The target is a LexA repressor DNA-binding domain-containing protein from Enterococcus.

Target sequence: MSKINNQRLETVLLYIDKFIKEHDYPPTIRQISKNTGIPSTSTVSAYLWQLKAMNLLKIEPGAFRTIRMTESGRDRVKELKCS

Starting nanobody, numbered sequentially along the chain: QVQLVESGGGLVQPGGSLRLSCAASGFSFSSYKQYAEGWFRQAPGQGLEAVAAININIGITYYADSVKGRFTISRDNSKNTLYLQMNSLRAEDTAVYYCAAFGMRRSSTRSAVDYWGQGTLVTVSS

Predicted starting complex, target first:
Amino acid sequence: MSKINNQRLETVLLYIDKFIKEHDYPPTIRQISKNTGIPSTSTVSAYLWQLKAMNLLKIEPGAFRTIRMTESGRDRVKELKCS
Amino acid sequence: QVQLVESGGGLVQPGGSLRLSCAASGFSFSSYKQYAEGWFRQAPGQGLEAVAAININIGITYYADSVKGRFTISRDNSKNTLYLQMNSLRAEDTAVYYCAAFGMRRSSTRSAVDYWGQGTLVTVSS
Repeated sequence: MSKINNQRLETVLLYIDKFIKEHDYPPTIRQISKNTGIPSTSTVSAYLWQLKAMNLLKIEPGAFRTIRMTESGRDRVKELKCS
Repeated sequence: QVQLVESGGGLVQPGGSLRLSCAASGFSFSSYKQYAEGWFRQAPGQGLEAVAAININIGITYYADSVKGRFTISRDNSKNTLYLQMNSLRAEDTAVYYCAAFGMRRSSTRSAVDYWGQGTLVTVSS
């Protein structure tokens, strides 16, 4: 049984890319939840874990403002926009 | 294609240990640019929580703060089996544990896929 919708996963990635390009810093988990329509911050955290585990994002433990796009993440965003 | 089968759940006293296994079949590394496996859990009435993950391509492991120092994720690539060693178990670790695989295919515009097992129940009784 799937607990994570992969359509939402890609929506989260696209939002993070857009936010960083607009602001030069990453969005918070709360901002991701509100702007992607995912009501649970625990579910957003699970999506971030999945993106990190696939090496599409880097997220360092501890300190805030550590989300950044990897080269693979940027390449994936380009693929999604061209499809 | 990828099928995941969990085993090793059960009833254990606080402070005890369990080892979860997740056997993967239908897997081929050549199909994926990136491939990762992990454990997630869901307690009754709670949201889904990531527990641990490993990226197979780069060998890096990740842990939730709540389990660091107590749980160890590992993989035996010759058996295509993912493990979660759970030590010093607490009542709050009680949950259904899911094995999951996440892949980015090499050739498809719909390259991100996930696969999930059916779950195995871990109960830590006080």

All structures and outcomes here are computed predictions, plausible but untested by measurement.

## Mutant 1

Q: Does pairing Y62L with T109I in the binder leave binding unchanged?

A: Yes, predicted binding is about the same, and neither substitution is kept. In CDR2, leucine rests against target W49, K52 and A53 as tyrosine does, suggesting that the ring is dispensable. In CDR3, residue 109 leaves target S83 and only grazes R76 and E79.

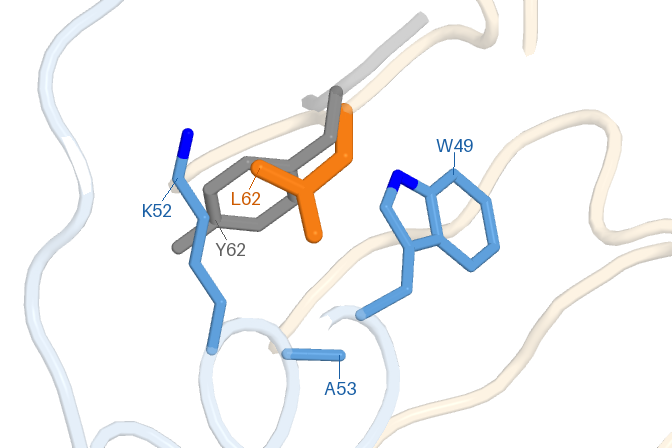
Y62L near target W49, K52 and A53, with the old side chain gray, the new one orange and the target's residues blue. Dashes in these pictures mark polar contacts in a single prediction; a bond that most other predictions lack is treated as absent in the text.

## Mutant 2

Q: Could Q34N boost the binder's affinity?

A: Yes, it is predicted to, and this becomes the working design. The CDR1 glutamine simply lies against target M54, while asparagine also hydrogen-bonds to that residue's backbone. Being one carbon shorter probably positions its amide better.

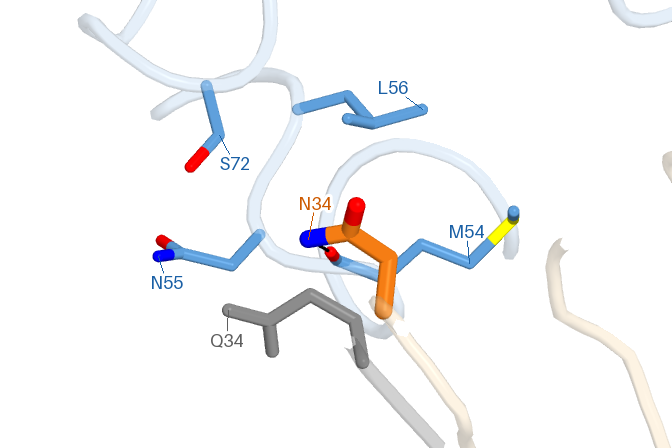
Q34N beside target M54, N55, L56 and S72.

## Mutant 3

Q: Would you say R110E with D114N pushes affinity up or down?

A: Up, in the model, and both CDR3 substitutions carry forward. Residue 110 trades contact with target L80 for a backbone hydrogen bond to R76. Where aspartate merely touches target N6, N114 makes a backbone hydrogen bond to it and also hydrogen-bonds to Q50. A neutral amide may suit this polar patch better than a charge. Binder M104 also gains contact with target L56.

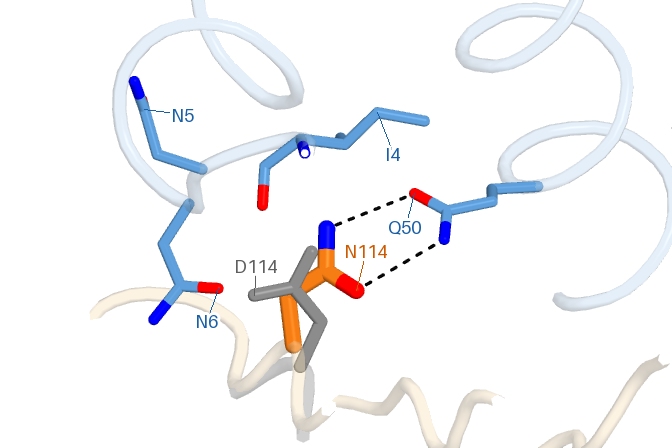
D114N among target I4, N5, N6 and Q50.

## Mutant 4

Q: What is the effect of S108K with N114W on binding?

A: Strongly negative, by prediction, so both are dropped. In the working design, S108 of CDR3 skims target R76, and N114 hydrogen-bonds to target N6 and Q50. The mutant cannot be placed reliably, so its contacts are unknown. Tryptophan may be too bulky here, but the lysine could share the blame.

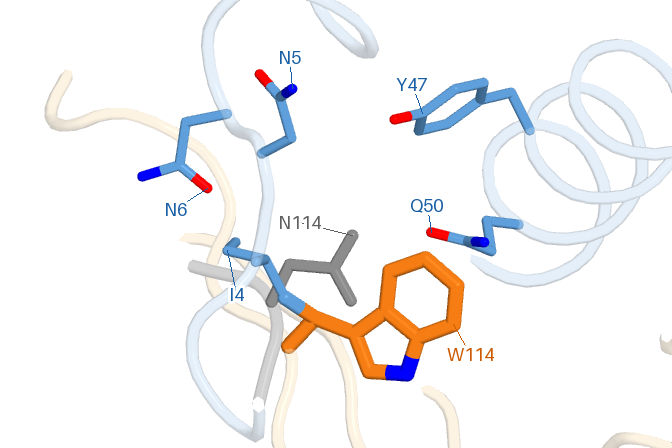
N114W with target I4, N6, Y47 and Q50.

## Mutant 5

Q: Is Y62I with A100V worth synthesizing for tighter binding?

A: No, it is expected to bind worse than the working design. I62 still meets target W49, K52 and A53, and CDR3 residue 100 still only brushes target Q50. The framework even gains contact with target W49 and a hydrogen bond to K3. These contacts do not explain the decline.

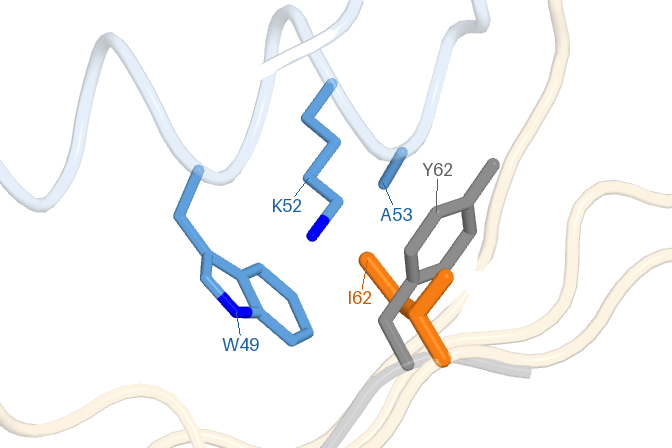
Y62I facing target W49, K52 and A53.

## Mutant 6

Q: What is the predicted consequence of F102Y with S108T?

A: Improvement. Both join the working design. Tyrosine preserves the CDR3 ring's contacts with target Q50, A53 and M54. Residue 108 goes from grazing target R76 to resting against E79, and framework F40 picks up target W49. Threonine's extra methyl may make a snugger fit, though neither substitution is tested alone.

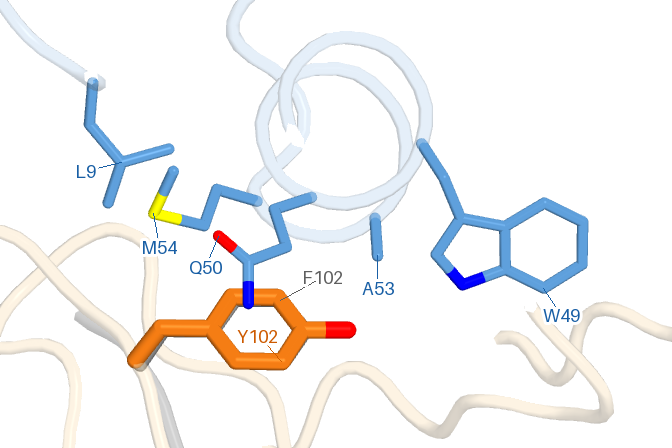
F102Y amid target W49, Q50, A53 and M54.

## Mutant 7

Q: Does Y102R with M104G leave binding unchanged?

A: No, predicted binding falls sharply, and the working design stands. Y102 ordinarily covers target Q50, A53 and M54, while M104 lies against target L56 and R76. No dependable bound structure emerges for the mutant. Adding a charge and deleting a side chain plausibly dismantles a largely nonpolar patch.

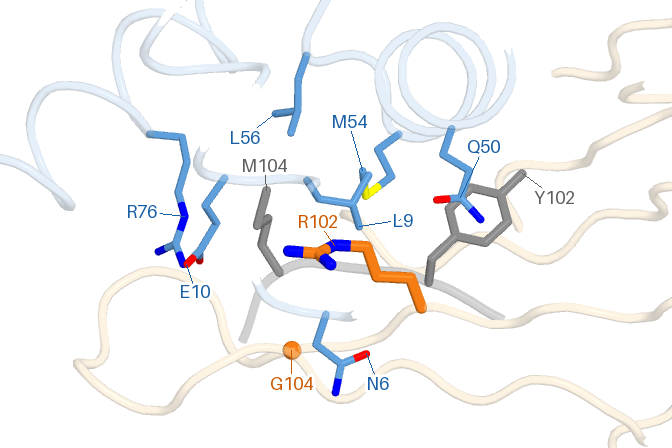
Y102R and M104G laid onto the working design's pose, near target Q50, M54, L56 and R76.

## Mutant 8

Q: Could N34M strengthen the hold on the target?

A: No, it is predicted to weaken it, so asparagine stays. Methionine still touches target M54 but loses both the hydrogen bond to its backbone and the contact with L56. A longer, greasier side chain apparently cannot replace a well-placed amide.

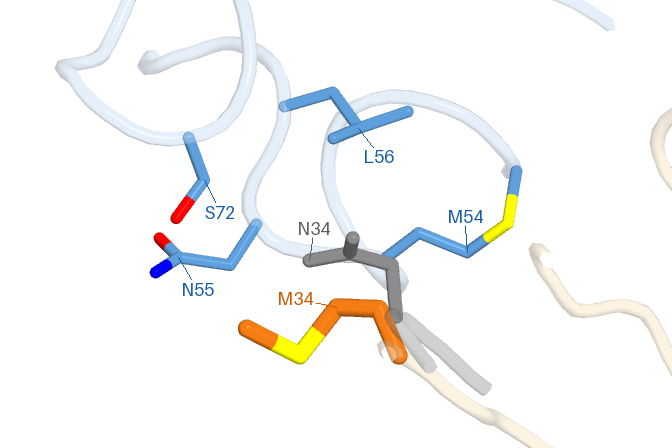
N34M beside target M54, N55, L56 and S72.

## Mutant 9

Q: Which way do you think K33S with Y102F moves affinity?

A: Down, as computed, and neither is kept. K33 in CDR1 forms a salt bridge with target E79, whereas serine finds no lasting partner. F102 retains the ring's contacts with target Q50, A53 and M54. The missing charge pair is a likely cause, although framework contacts with target W49 and I4 also go.

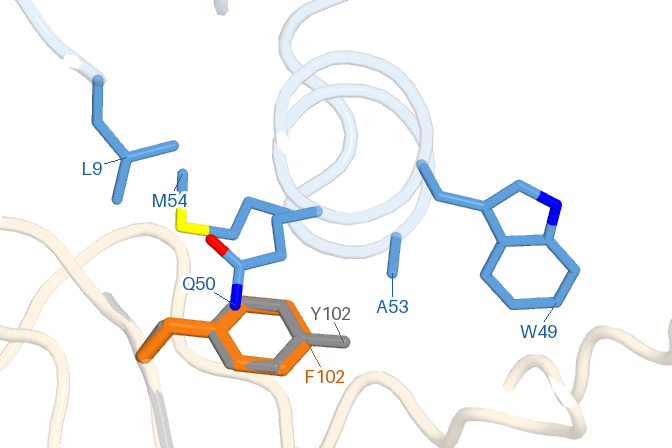
Y102F amid target W49, Q50, A53 and M54.

## Mutant 10

Q: What is the modelled effect of T108R on binding?

A: Neutral. Threonine stays. Arginine leans on target E79 as threonine does, without forming a salt bridge. Placing opposite charges near each other does not guarantee a gain.

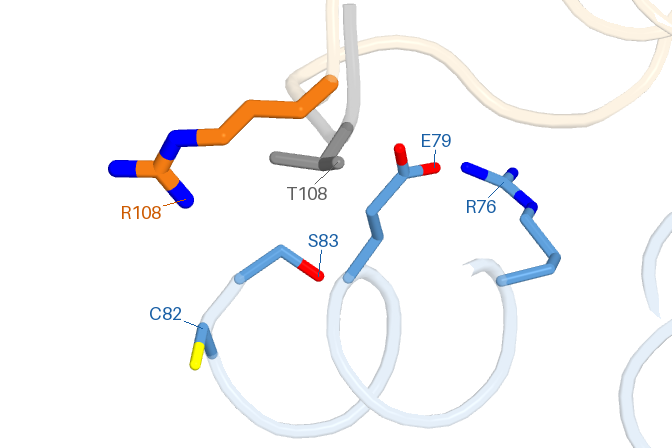
T108R near target R76, E79, C82 and S83.

## Mutant 11

Q: If we want tighter binding, is M104Y with T108S worth making?

A: Probably not, since predicted binding matches the working design. Tyrosine keeps methionine's contacts with target L56 and R76 and adds M54. Serine sits more loosely than threonine on target E79, and binder A112 loses its packing against target E10. Gains and losses may cancel, or each may be small.

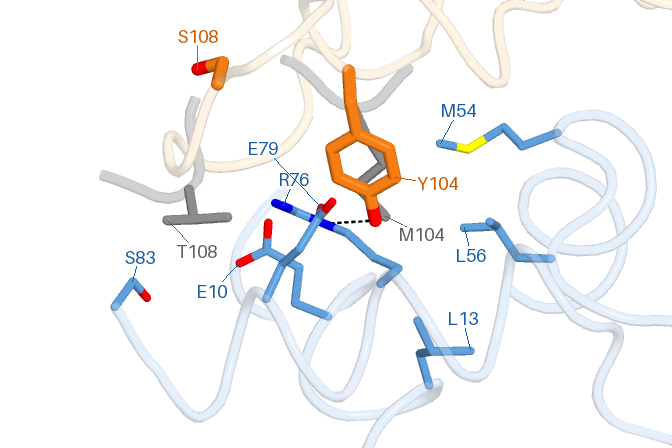
M104Y and T108S with target M54, L56, R76 and E79.

## Mutant 12

Q: How would you sum up the binding consequence of A36I with M104Q?

A: A steep predicted decline, so both are discarded. In the working design, A36 of CDR1 sits against target A53, and M104 against target L56 and R76. The mutant's placement is too uncertain to compare contacts. Isoleucine may crowd a tight spot, and polar glutamine may be a poor partner for leucine.

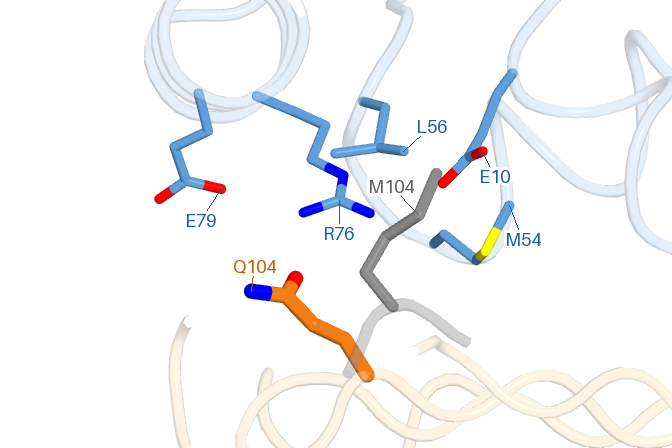
M104Q laid onto the working design's pose, near target M54, L56 and R76.

## Mutant 13

Q: Is binding unchanged by Y62V with N114S?

A: No, computed binding drops far below the working design's. Valine keeps target W49 and K52 but no longer reaches A53. Serine hydrogen-bonds to target N6, yet gives up asparagine's bond to Q50 and contact with L9. Framework contacts with target Q50 and I4 also disappear. Either shortened side chain could be responsible.

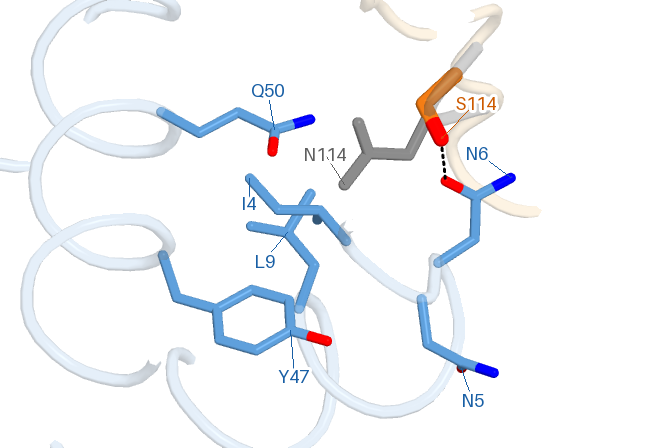
N114S among target N6, L9, Y47 and Q50.

## Mutant 14

Q: Could A53M in the binder raise affinity?

A: No, predicted affinity is much lower, and alanine stays. This CDR2 alanine sits against target W49, and methionine also reaches the target's own A53. However, binder F40 loses target W49 and Q50, binder Y102 loses target A53, and the framework gains contacts with target K3 and I4. The added bulk seems to wedge the binder out of position.

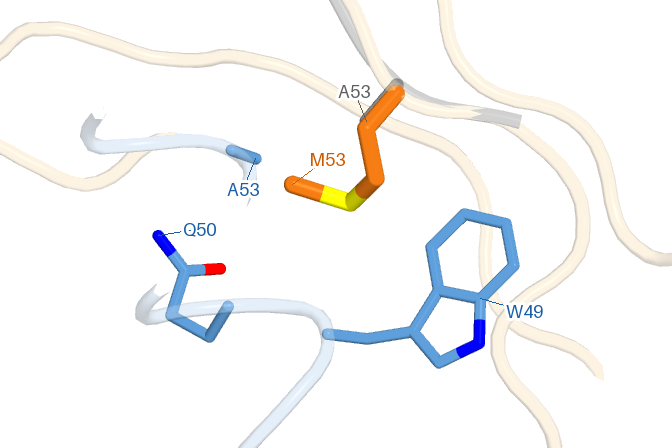
Binder A53M facing target W49, Q50 and A53.

## Mutant 15

Q: In your view, does N114D push affinity up or down?

A: Far down, by prediction, so N114 remains. Aspartate still touches target N6 but loses L9 and the hydrogen bond to Q50. Elsewhere, contacts with target L56, A53 and E10 drop away. This reversal isolates position 114, and suggests that the amide matters because it can donate a hydrogen bond, which a carboxylate cannot.

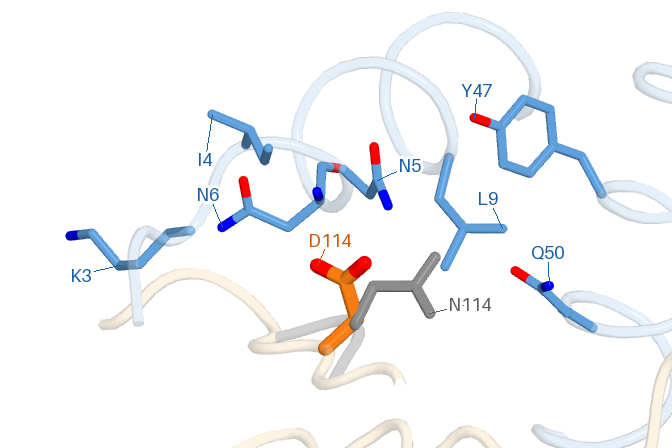
N114D among target N6, L9, Y47 and Q50.

## Mutant 16

Q: What effect on binding is expected from M104F with T108S?

A: Neutral. Neither is adopted. Phenylalanine adds target M54 to methionine's L56 and R76, while residue 108 leaves target E79 and only skims R76. Framework Y98 loses target M1. As in mutant 11, a ring at 104 looks tolerated, with no net benefit alongside serine.

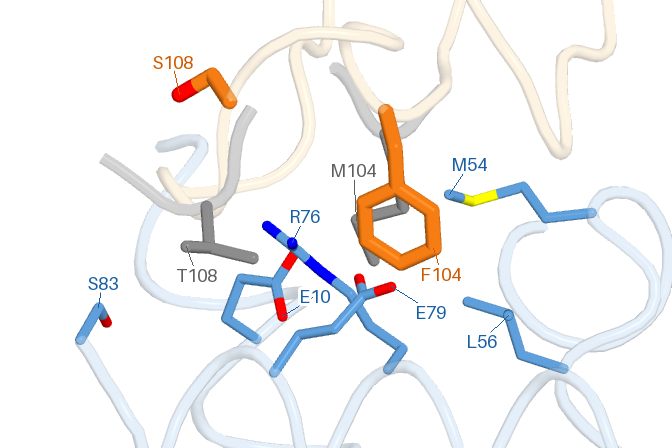
M104F and T108S with target M54, L56, R76 and E79.

## Mutant 17

Q: Would you synthesize M104W with N114S to get a tighter binder?

A: No, it is predicted to bind worse than the working design. Like the other rings, tryptophan keeps target L56 and R76 and adds M54. Serine makes a backbone hydrogen bond to target N6 but again loses Q50 and L9. That loss may outweigh a new hydrogen bond from binder S111 to target E10, though tryptophan could also contribute.

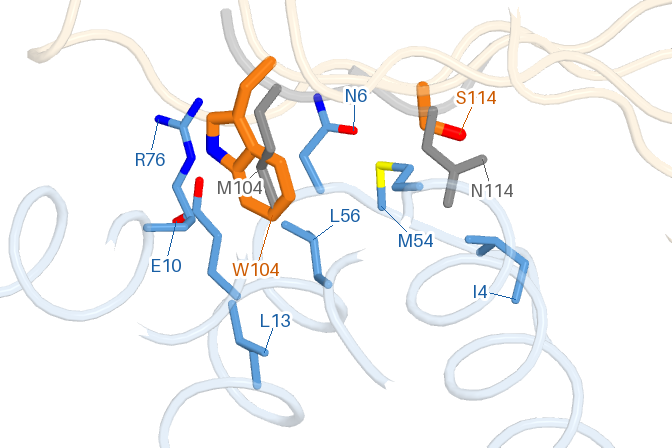
M104W and N114S with target N6, E10, M54, L56 and R76.

## Mutant 18

Q: What verdict describes the predicted consequence of K33R with Y102F?

A: Improvement. Both are kept. Arginine preserves the salt bridge to target E79 despite approaching the positive R76, and F102 still covers target Q50, A53 and M54. Binder L48 and T108 gain backbone hydrogen bonds to target S42 and R76, respectively, while some packing against target L56 and W49 is lost. Mutant 9 differs only in having serine at 33, so arginine is favored over serine, but its advantage over lysine is not isolated.

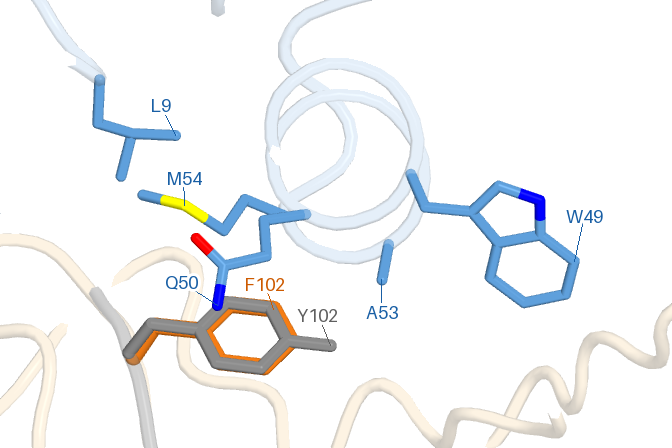
Y102F near target L9, Q50, A53 and M54.

## What this target wants

Mutant 18 is the best overall and is predicted to bind far better than the start. It carries K33R, Q34N, S108T, R110E and D114N.

Final sequence: QVQLVESGGGLVQPGGSLRLSCAASGFSFSSYRNYAEGWFRQAPGQGLEAVAAININIGITYYADSVKGRFTISRDNSKNTLYLQMNSLRAEDTAVYYCAAFGMRRSTTESAVNYWGQGTLVTVSS

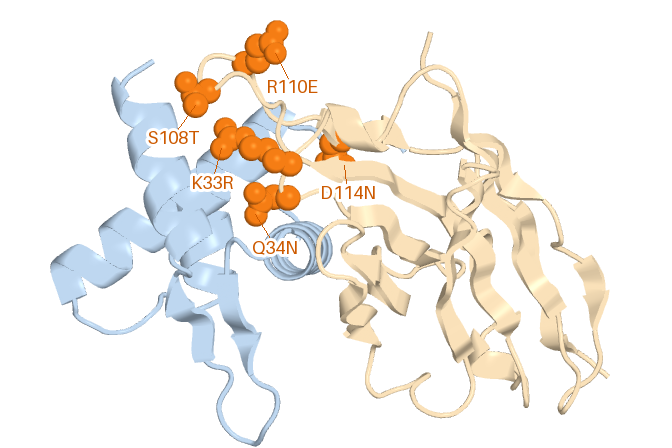
The whole final complex, with the target pale blue, the binder pale orange and side chains that differ from the start as orange spheres.

The predictions most clearly favor short, neutral amides at binder positions 34 and 114, hydrogen-bonding to the target's M54 backbone and to Q50. They also favor a long, positive side chain at 33 to pair with target E79.

For packing, they favor phenylalanine or tyrosine at 102 over target Q50, A53 and M54, and methionine at 104 against target L56 and R76, where phenylalanine and tyrosine also seem acceptable. Beside target W49, binder 53 is best left small, and 62 suits tyrosine or perhaps leucine. Binder T108 and E110 make backbone hydrogen bonds to target R76, though neither side chain is shown to be essential.

The predictions argue against aspartate at 114 and methionine at 34 or 53. Paired substitutions warn, less certainly, against serine or tryptophan at 114, serine at 33, isoleucine or valine at 62, bulk at 36, arginine at 102, and glycine or glutamine at 104.